Recognition of a BON domain-containing protein by a nanobody

A phenylalanine in the target's N-terminal loop stood out in this site, enclosed by binder side chains from the framework, CDR2 and CDR3. The target was a BON domain-containing protein from the Rhizobium/Agrobacterium group, possibly a single domain of it, and the binder was a nanobody. All structures and outcomes described here were computed, and none was tested by experiment.

Target sequence: MLGFPAFTGHDEPGRQGHSDAATRASVESALHAAADIEAGEITVSISGSYVILEGFVRRRADVERAIEIAEGVVGRGYVRGRLLRR

Starting nanobody: QVQLQESGGGLVQAGGSLRLSCAASGRTISEYSMGWFRQAPGKEREFVAAIISSGGIPYDADSVKGRFAISRDNAKNTVYLQMNSLKPEDTAVYYCAAADGILAFQRNPSDAYWGQGTQVTVSS

Here is the predicted structure of the unmutated complex.
């Protein structure tokens, strides 16, 4: 079970860049906590208001699953998937 | 829009257990990250537990770690909070919430949908 993402630290204004790092870490943590996918070859980055998922997954269904997990963290429409099966 | 209705609250002895339910209508909970929050008299509403929209990954506050467990049943459109080893400091009104992504609970609580709350009272 994951701890709630840095609840108090992320509510403070004026910490530009810190918010992006925390968002990336939150998505990475969720992906690695998921028992039904292997997230070791997924790279998470932030581009503007979007979370970018790049790299490789083992199954085609894992592409969709990884996007769904990341959207559960940051919201629908804020995730761009660039994952390939291998 | 989604409507949320909590149930299962009540009076319980310290050390006891309760299970709260949050029934959703209007929309399916599979579209939302779901959370439980609580507010004791004179205190700010605080995070208790959450589960992301994909149905798999739960979160909890340090104060309830190992004692409370959030779960969801998409077929029943219902979210649960199993509360064990209850303490008097767990006394509060418990609220169910739905948001688009779990980080929304931190950024802008007014963008979330909230239930009416259910009272939990833990006697010493």
């Amino acid at each position: 079970m994951l701890g709630f993402p840095a609840f108090t630290g992320h509510d403070e204004p004026g910490r530009q860049g810190h918010s992006d790092a925390a968002t990336r870490a939150s998505v990475e943590s969720a992906l690695h906590a998921a028992a039904d996918i292997e997230a070791g070859e997924i790279t998470v980055s932030i581009s503007g208001s979007y979370v970018i998922l790049e790299g490789f997954v083992r199954r085609r269904a894992d592409v969709e699953r990884a996007i769904e997990i990341a959207e559960g963290v940051v919201g629908r429409g804020y995730v761009r998937g660039r994952l390939l099966r291998r | 829009q989604v409507q949320l209705q909590e149930s299962g609250g009540g009076l319980v002895q310290a050390g006891g257990s309760l299970r709260l339910s949050c029934a959703a209508s209007g929309r399916t909970i599979s579209e939302y990250s779901m959370g439980w929050f609580r507010q004791a008299p004179g205190k700010e509403r605080e995070f208790v537990a959450a589960i992301i929209s994909s149905g798999g990954i739960p979160y909890d506050a340090d104060s309830v770690k190992g004692r409370f467990a959030i779960s969801r049943d998409n077929a029943k459109n219902t979210v649960y909070l199993q509360m064990n080893s209850l303490k008097p400091e767990d006394t509060a009104v418990y609220y169910c919430a739905a948001a688009d992504g779990i980080l929304a609970f931190q950024r802008n609580p007014s963008d979330a949908y909230w239930g009416q709350g259910t009272q939990v009272t833990v006697s010493s």

Residues are numbered sequentially along each chain, with no antibody numbering scheme. In the starting model, binder residues P58 to D60 ran alongside the target's N-terminal loop, and I57 lay against target L2, A30, A34 and I69. CDR3 met the end of a target helix, where binder I102 and L103 formed backbone hydrogen bonds with G72 and V73. Each step made replacements in the template, meaning the best design so far, and was judged against it.

Step 1. Q106L altered a CDR3 glutamine that rested against target F4 and F7 and hydrogen-bonded to the backbone of P5. The binder bearing Q106L was predicted to engage the target far less tightly than the template did. No reliable pose emerged. Leucine might seem a natural neighbour for phenylalanines, but it lacks the amide of glutamine, and the bond to the loop's backbone was probably worth more than added hydrophobicity.

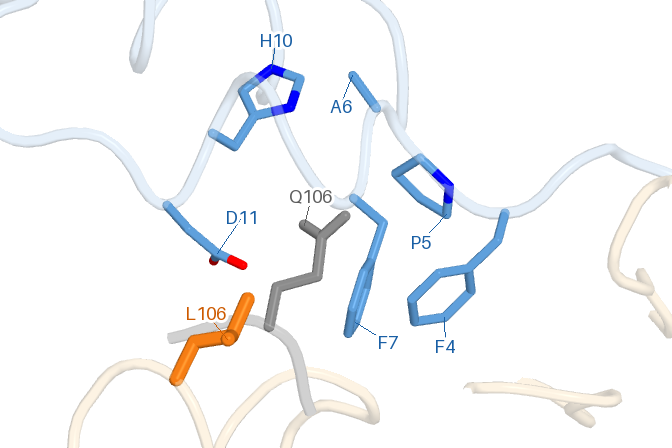
Q106L laid onto the template's pose near target F4, P5 and F7, with the old side chain gray, the new one orange and target residues blue. The close-ups each come from a single predicted structure, whose polar contacts are dashed; a bond that most other predictions lack is treated as absent in the text.

Step 2. G101R put a long, cationic side chain on a CDR3 glycine that grazed target E71 to G75. The predicted consequence was a large loss of binding. The variant could not be placed with confidence. Glycine's light contacts may have reflected a close approach of the two backbones, leaving little room for arginine.

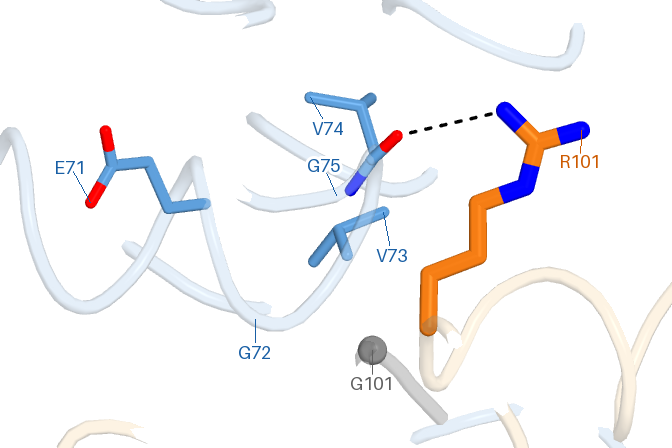
G101R beside target residues E71 to G75.

Step 3. G101I tried a branched hydrocarbon at the same glycine, next to target V73 and V74. Relative to the template, it was likely to be highly detrimental to binding. Again the complex was poorly defined. Since a neutral side chain fared like a charged one, bulk or the loss of glycine's backbone freedom was a likelier cause than charge.

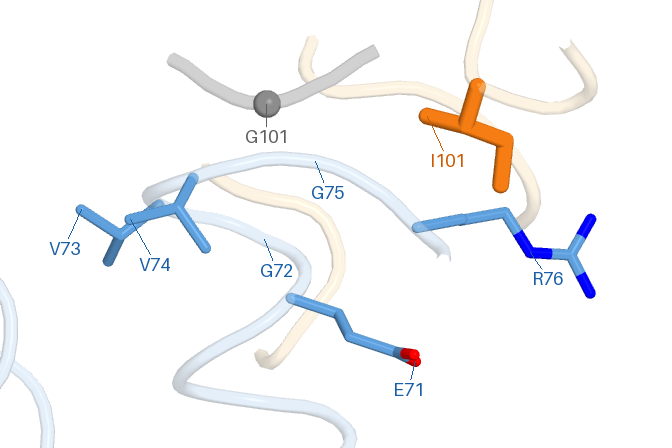
G101I laid onto the template's pose, with target residues E71 to R76.

Step 4. Y59H changed the CDR2 tyrosine that lay against target L2, F4 and P5. Predicted affinity after this replacement was greatly reduced. The model gave no dependable arrangement of the two proteins. Histidine is smaller and more polar than tyrosine, and presumably made a poorer fit with this nonpolar stretch of loop.

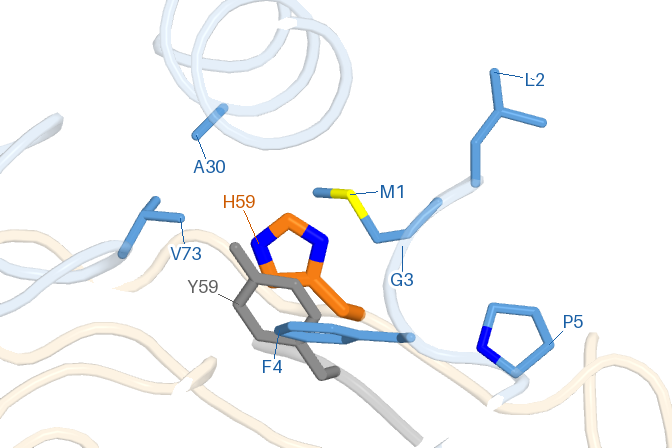
Y59H near target L2, F4 and P5.

Step 5. S54H+Y59R replaced that tyrosine together with a CDR2 serine that hydrogen-bonded to target R65 and touched E68. In this variant, modelled recognition of the target was much poorer. No trustworthy pose remained to inspect. Arginine would bring charge to a nonpolar patch, and histidine might crowd the serine's site, but their effects could not be separated.

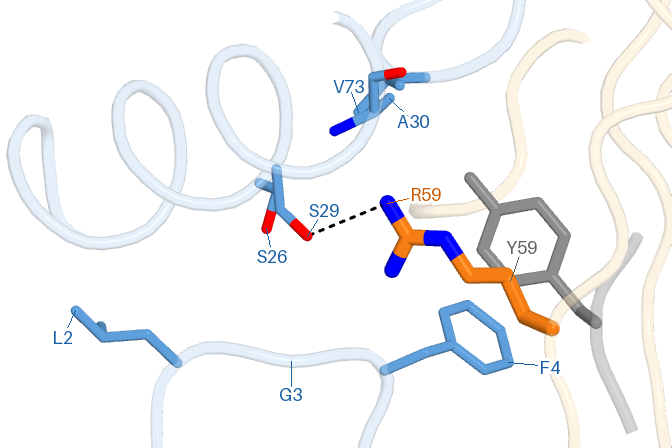
Y59R, from the S54H+Y59R variant, near target L2, G3 and F4.

Step 6. S33V changed a CDR1 serine that hydrogen-bonded to the backbone of target G72. The binder bearing S33V was expected to hold the target much less tightly than the template did. Its position on the target was uncertain. Valine removes the hydroxyl and adds a branch, and either change could have disturbed a close polar contact at the helix end.

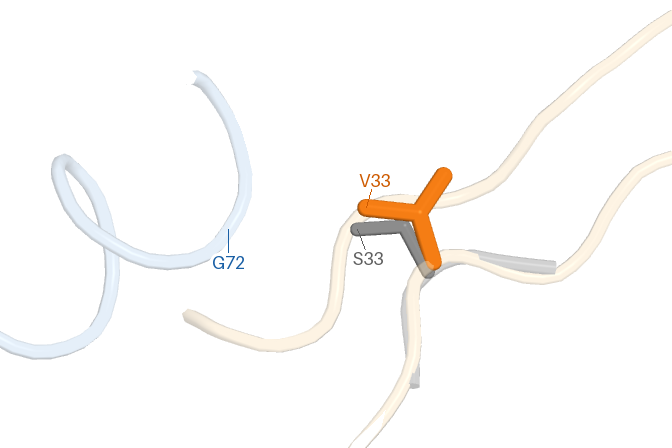
S33V laid onto the template's pose, beside target G72.

Step 7. D100L replaced a CDR3 aspartate that contacted target G75 and R76 and hydrogen-bonded to the R76 backbone. The computed consequence was that binding worsened. Leucine only brushed E71, G72, G75 and R76. Binder R107 gained a hydrogen bond to target T23, but the bonds from the binder's S54 backbone to R65 and from Q106 to P5 disappeared. Leucine is close to aspartate in shape, so the missing carboxylate was the likely cause.

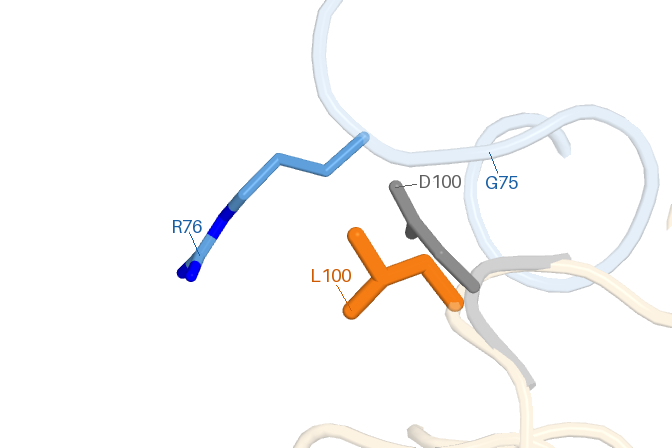
D100L beside target G75 and R76.

Step 8. D100E lengthened the same aspartate, the partner of target G75 and R76, while keeping its charge. It was predicted to be strongly detrimental to binding. No convincing pose was found. Negative charge alone was evidently insufficient, which suggested that the carboxylate had to sit at aspartate's reach. The contacts did not explain why glutamate fared worse than leucine.

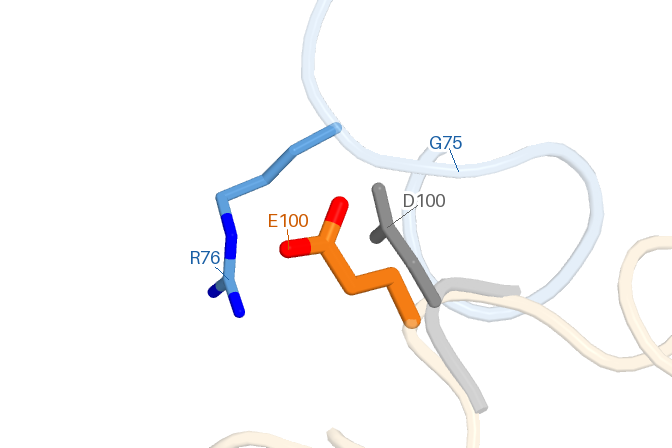
D100E beside target G75 and R76.

Step 9. S53H+G101Y enlarged two small binder residues: S53 had lightly touched target E68 and G72, and G101 had skirted E71 to G75. Computed affinity after the pair was reduced. H53 lay against G72 and Y101 against V73, V74 and G75, but the binder shifted. Its I57 traded target L2 for A33, and its P58 lost both the contact with M1 and the backbone bond to L2. The rings were apparently accommodated at the expense of the grip on the N-terminal loop, though neither could be blamed alone.

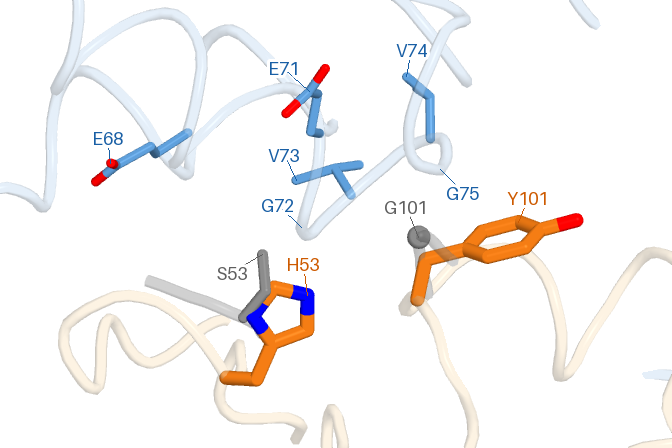
S53H+G101Y with target E68 and E71 to G75.

Step 10. Y59W+L103Y changed the tyrosine against target L2, F4 and P5 and the CDR3 leucine against P5 and V73, whose backbone also bonded to V73. Recognition was predicted to be far poorer. W59 now touched F4, A30 and V73, while Y103 kept its hold on V73, reached T23 and hydrogen-bonded to S26. However, binder P58 and D60 lost target M1, and the P58 backbone bond to L2 was gone. Together the larger rings may have displaced the N-terminal loop.

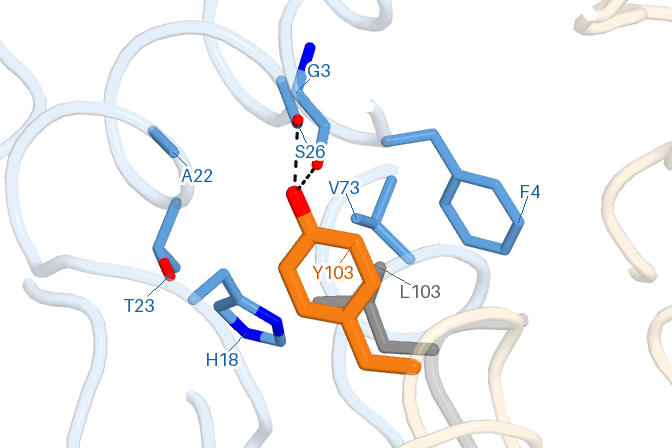
L103Y, from the Y59W+L103Y variant, near target T23, S26 and V73.

Step 11. S53G+R107F altered a serine in glancing contact with target E68 and G72 and a CDR3 arginine with no persistent target partner. The binder bearing both was modelled as engaging the target far less tightly than the template did. Neither new residue added a contact, yet the pose moved. Binder F47 left target F4, I52 left I69, and S54 lost its backbone bond to R65. Local contacts offered no explanation, although altered loop conformations were a possibility.

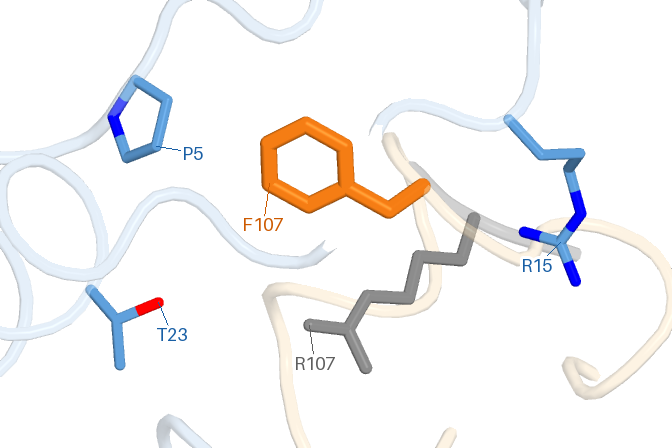
R107F, from the S53G+R107F variant, with target P5, R15 and T23.

Step 12. G56D added an acidic side chain to a CDR2 glycine that just reached target R65. The predicted consequence was that binding improved, and this variant became the template. D56 formed a salt bridge with R65, although it also came near the like-charged target D36. Attraction to the arginine apparently outweighed that repulsion, and this glycine, unlike G101, seemed to have room beside it.

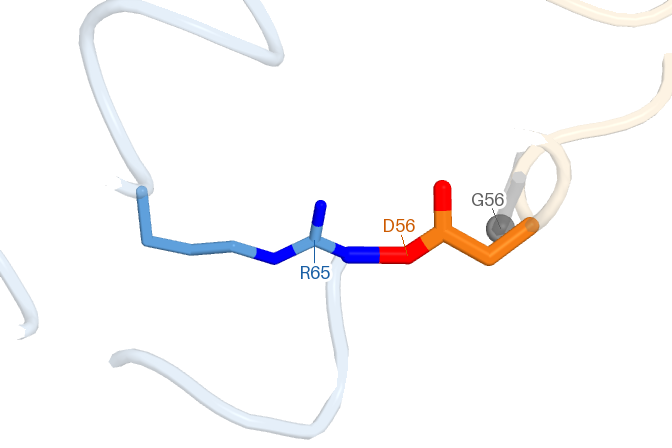
G56D beside target R65.

Step 13. D56P exchanged the aspartate paired with target R65 for proline. Relative to the new template, it was likely to be detrimental to binding. Proline made only faint contact with R65. Binder S54 gained hydrogen bonds to the backbone of target E68 and I69, while I57 lost A30. With both glycine and proline behind aspartate, the salt bridge was the simplest explanation, and D56 was retained.

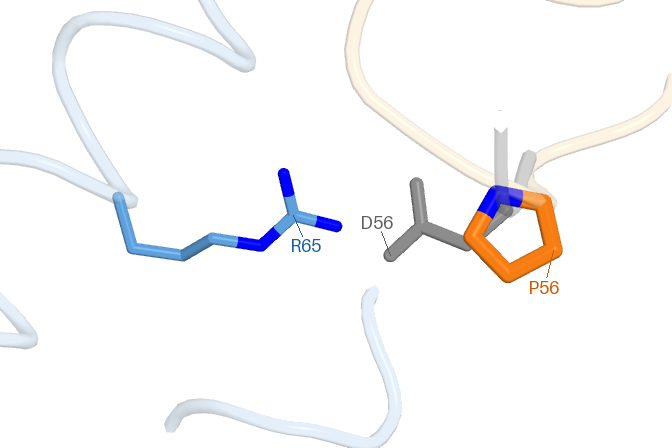
D56P beside target R65.

Step 14. E31T+P58T replaced a CDR1 glutamate that scarcely met target R76 and the CDR2 proline that touched M1 and bonded through its backbone to L2. Predicted affinity after these replacements was improved, and both joined D56 in the template. T31 lay against R76 and hydrogen-bonded to it, T58 preserved the proline's contacts, and binder I102 lost its packing against V73. A short hydroxyl side chain may have suited R76 better than a long acid that hardly engaged it, but neither replacement was tested alone.

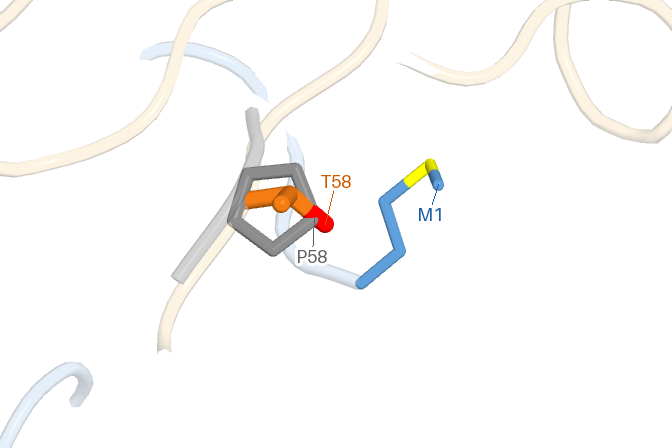
P58T, from the E31T+P58T variant, beside target M1.

Step 15. Y32D+S33T changed a CDR1 tyrosine at the fringe of target R76 and the serine bonded to the G72 backbone. In this variant, computed recognition was much poorer. D32 found no lasting partner, whereas T33 kept the bond to G72. Binder S54 even gained a hydrogen bond to R65, and I102 regained its packing against V73, so the contacts did not account for the loss. Removing the tyrosine ring may have unsettled CDR1, or threonine's branch may have fitted poorly, as valine's might have in step 6.

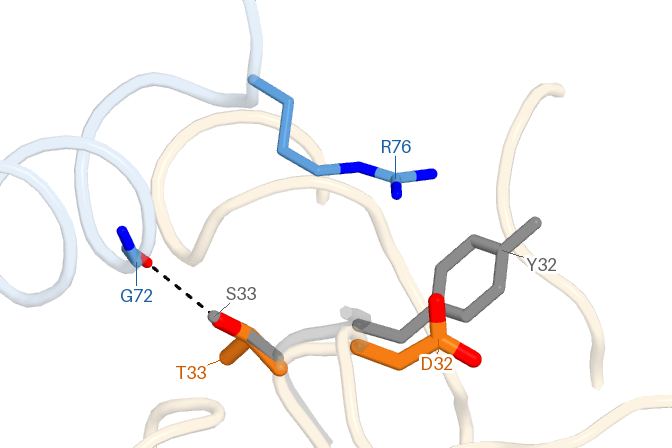
Y32D+S33T with target G72 and R76.

Step 16. G101Q placed a neutral, polar side chain on the CDR3 glycine that bordered target E71 to G75. The binder bearing G101Q was predicted to engage the target far less tightly than the template did. The calculation did not settle on a credible pose. Charged, aliphatic and polar single replacements had now given the same result, consistent with a need for glycine's small size or flexibility.

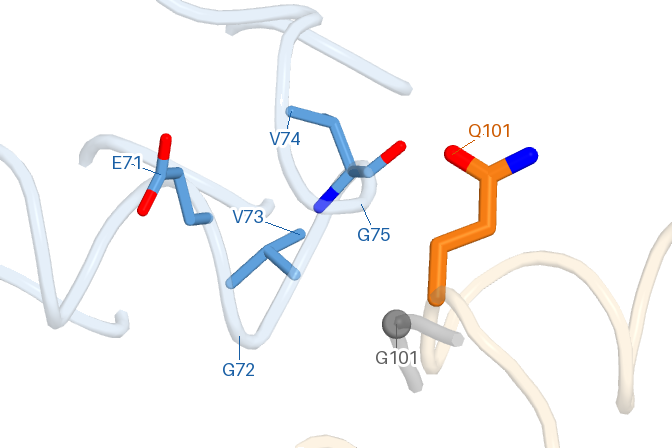
G101Q beside target residues E71 to G75.

The best design overall was the template from step 14, carrying E31T+G56D+P58T. It was predicted to bind far better than the starting nanobody, although its interface was modelled with only moderate confidence.

Final nanobody: QVQLQESGGGLVQAGGSLRLSCAASGRTISTYSMGWFRQAPGKEREFVAAIISSGDITYDADSVKGRFAISRDNAKNTVYLQMNSLKPEDTAVYYCAAADGILAFQRNPSDAYWGQGTQVTVSS

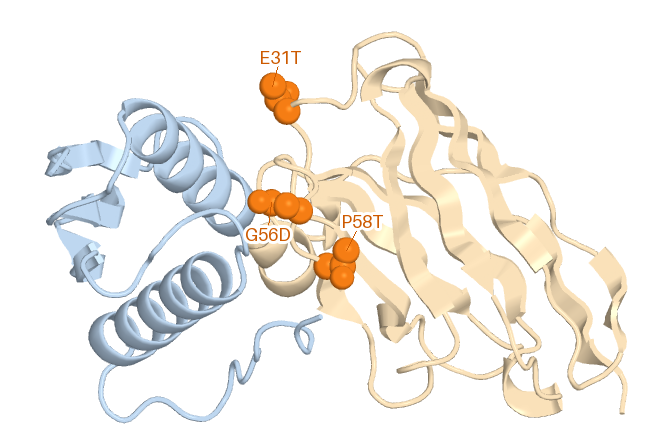
The final complex, with the target pale blue, the binder pale orange and the side chains that differ from the start as orange spheres.

The predictions favored a binder that held both the target's N-terminal loop and the helix end around G72. At the loop, they favored tyrosine at binder position 59 and glutamine at 106, whose amide could reach the P5 backbone. Binder F47 and F105 lay against F4, and the backbones of T58 and D60 paired with L2. Between the two regions, the nonpolar I52 and I57 covered target I69 and its surroundings. At the helix end, the preferred residues were serine at 33 and glycine at 101, beside the backbone bonds of I102 and L103.

The target's arginines were best met by short polar side chains: D56 for R65, and D100 with T31 for R76, which formed a salt bridge with D100 in the final model. The predictions disfavored any side chain tried at 101, a longer acid at 100, and the loss of hydrogen-bonding groups at 33, 100 or 106. They also disfavored larger rings whose new contacts came at the cost of the hold on target M1 and L2.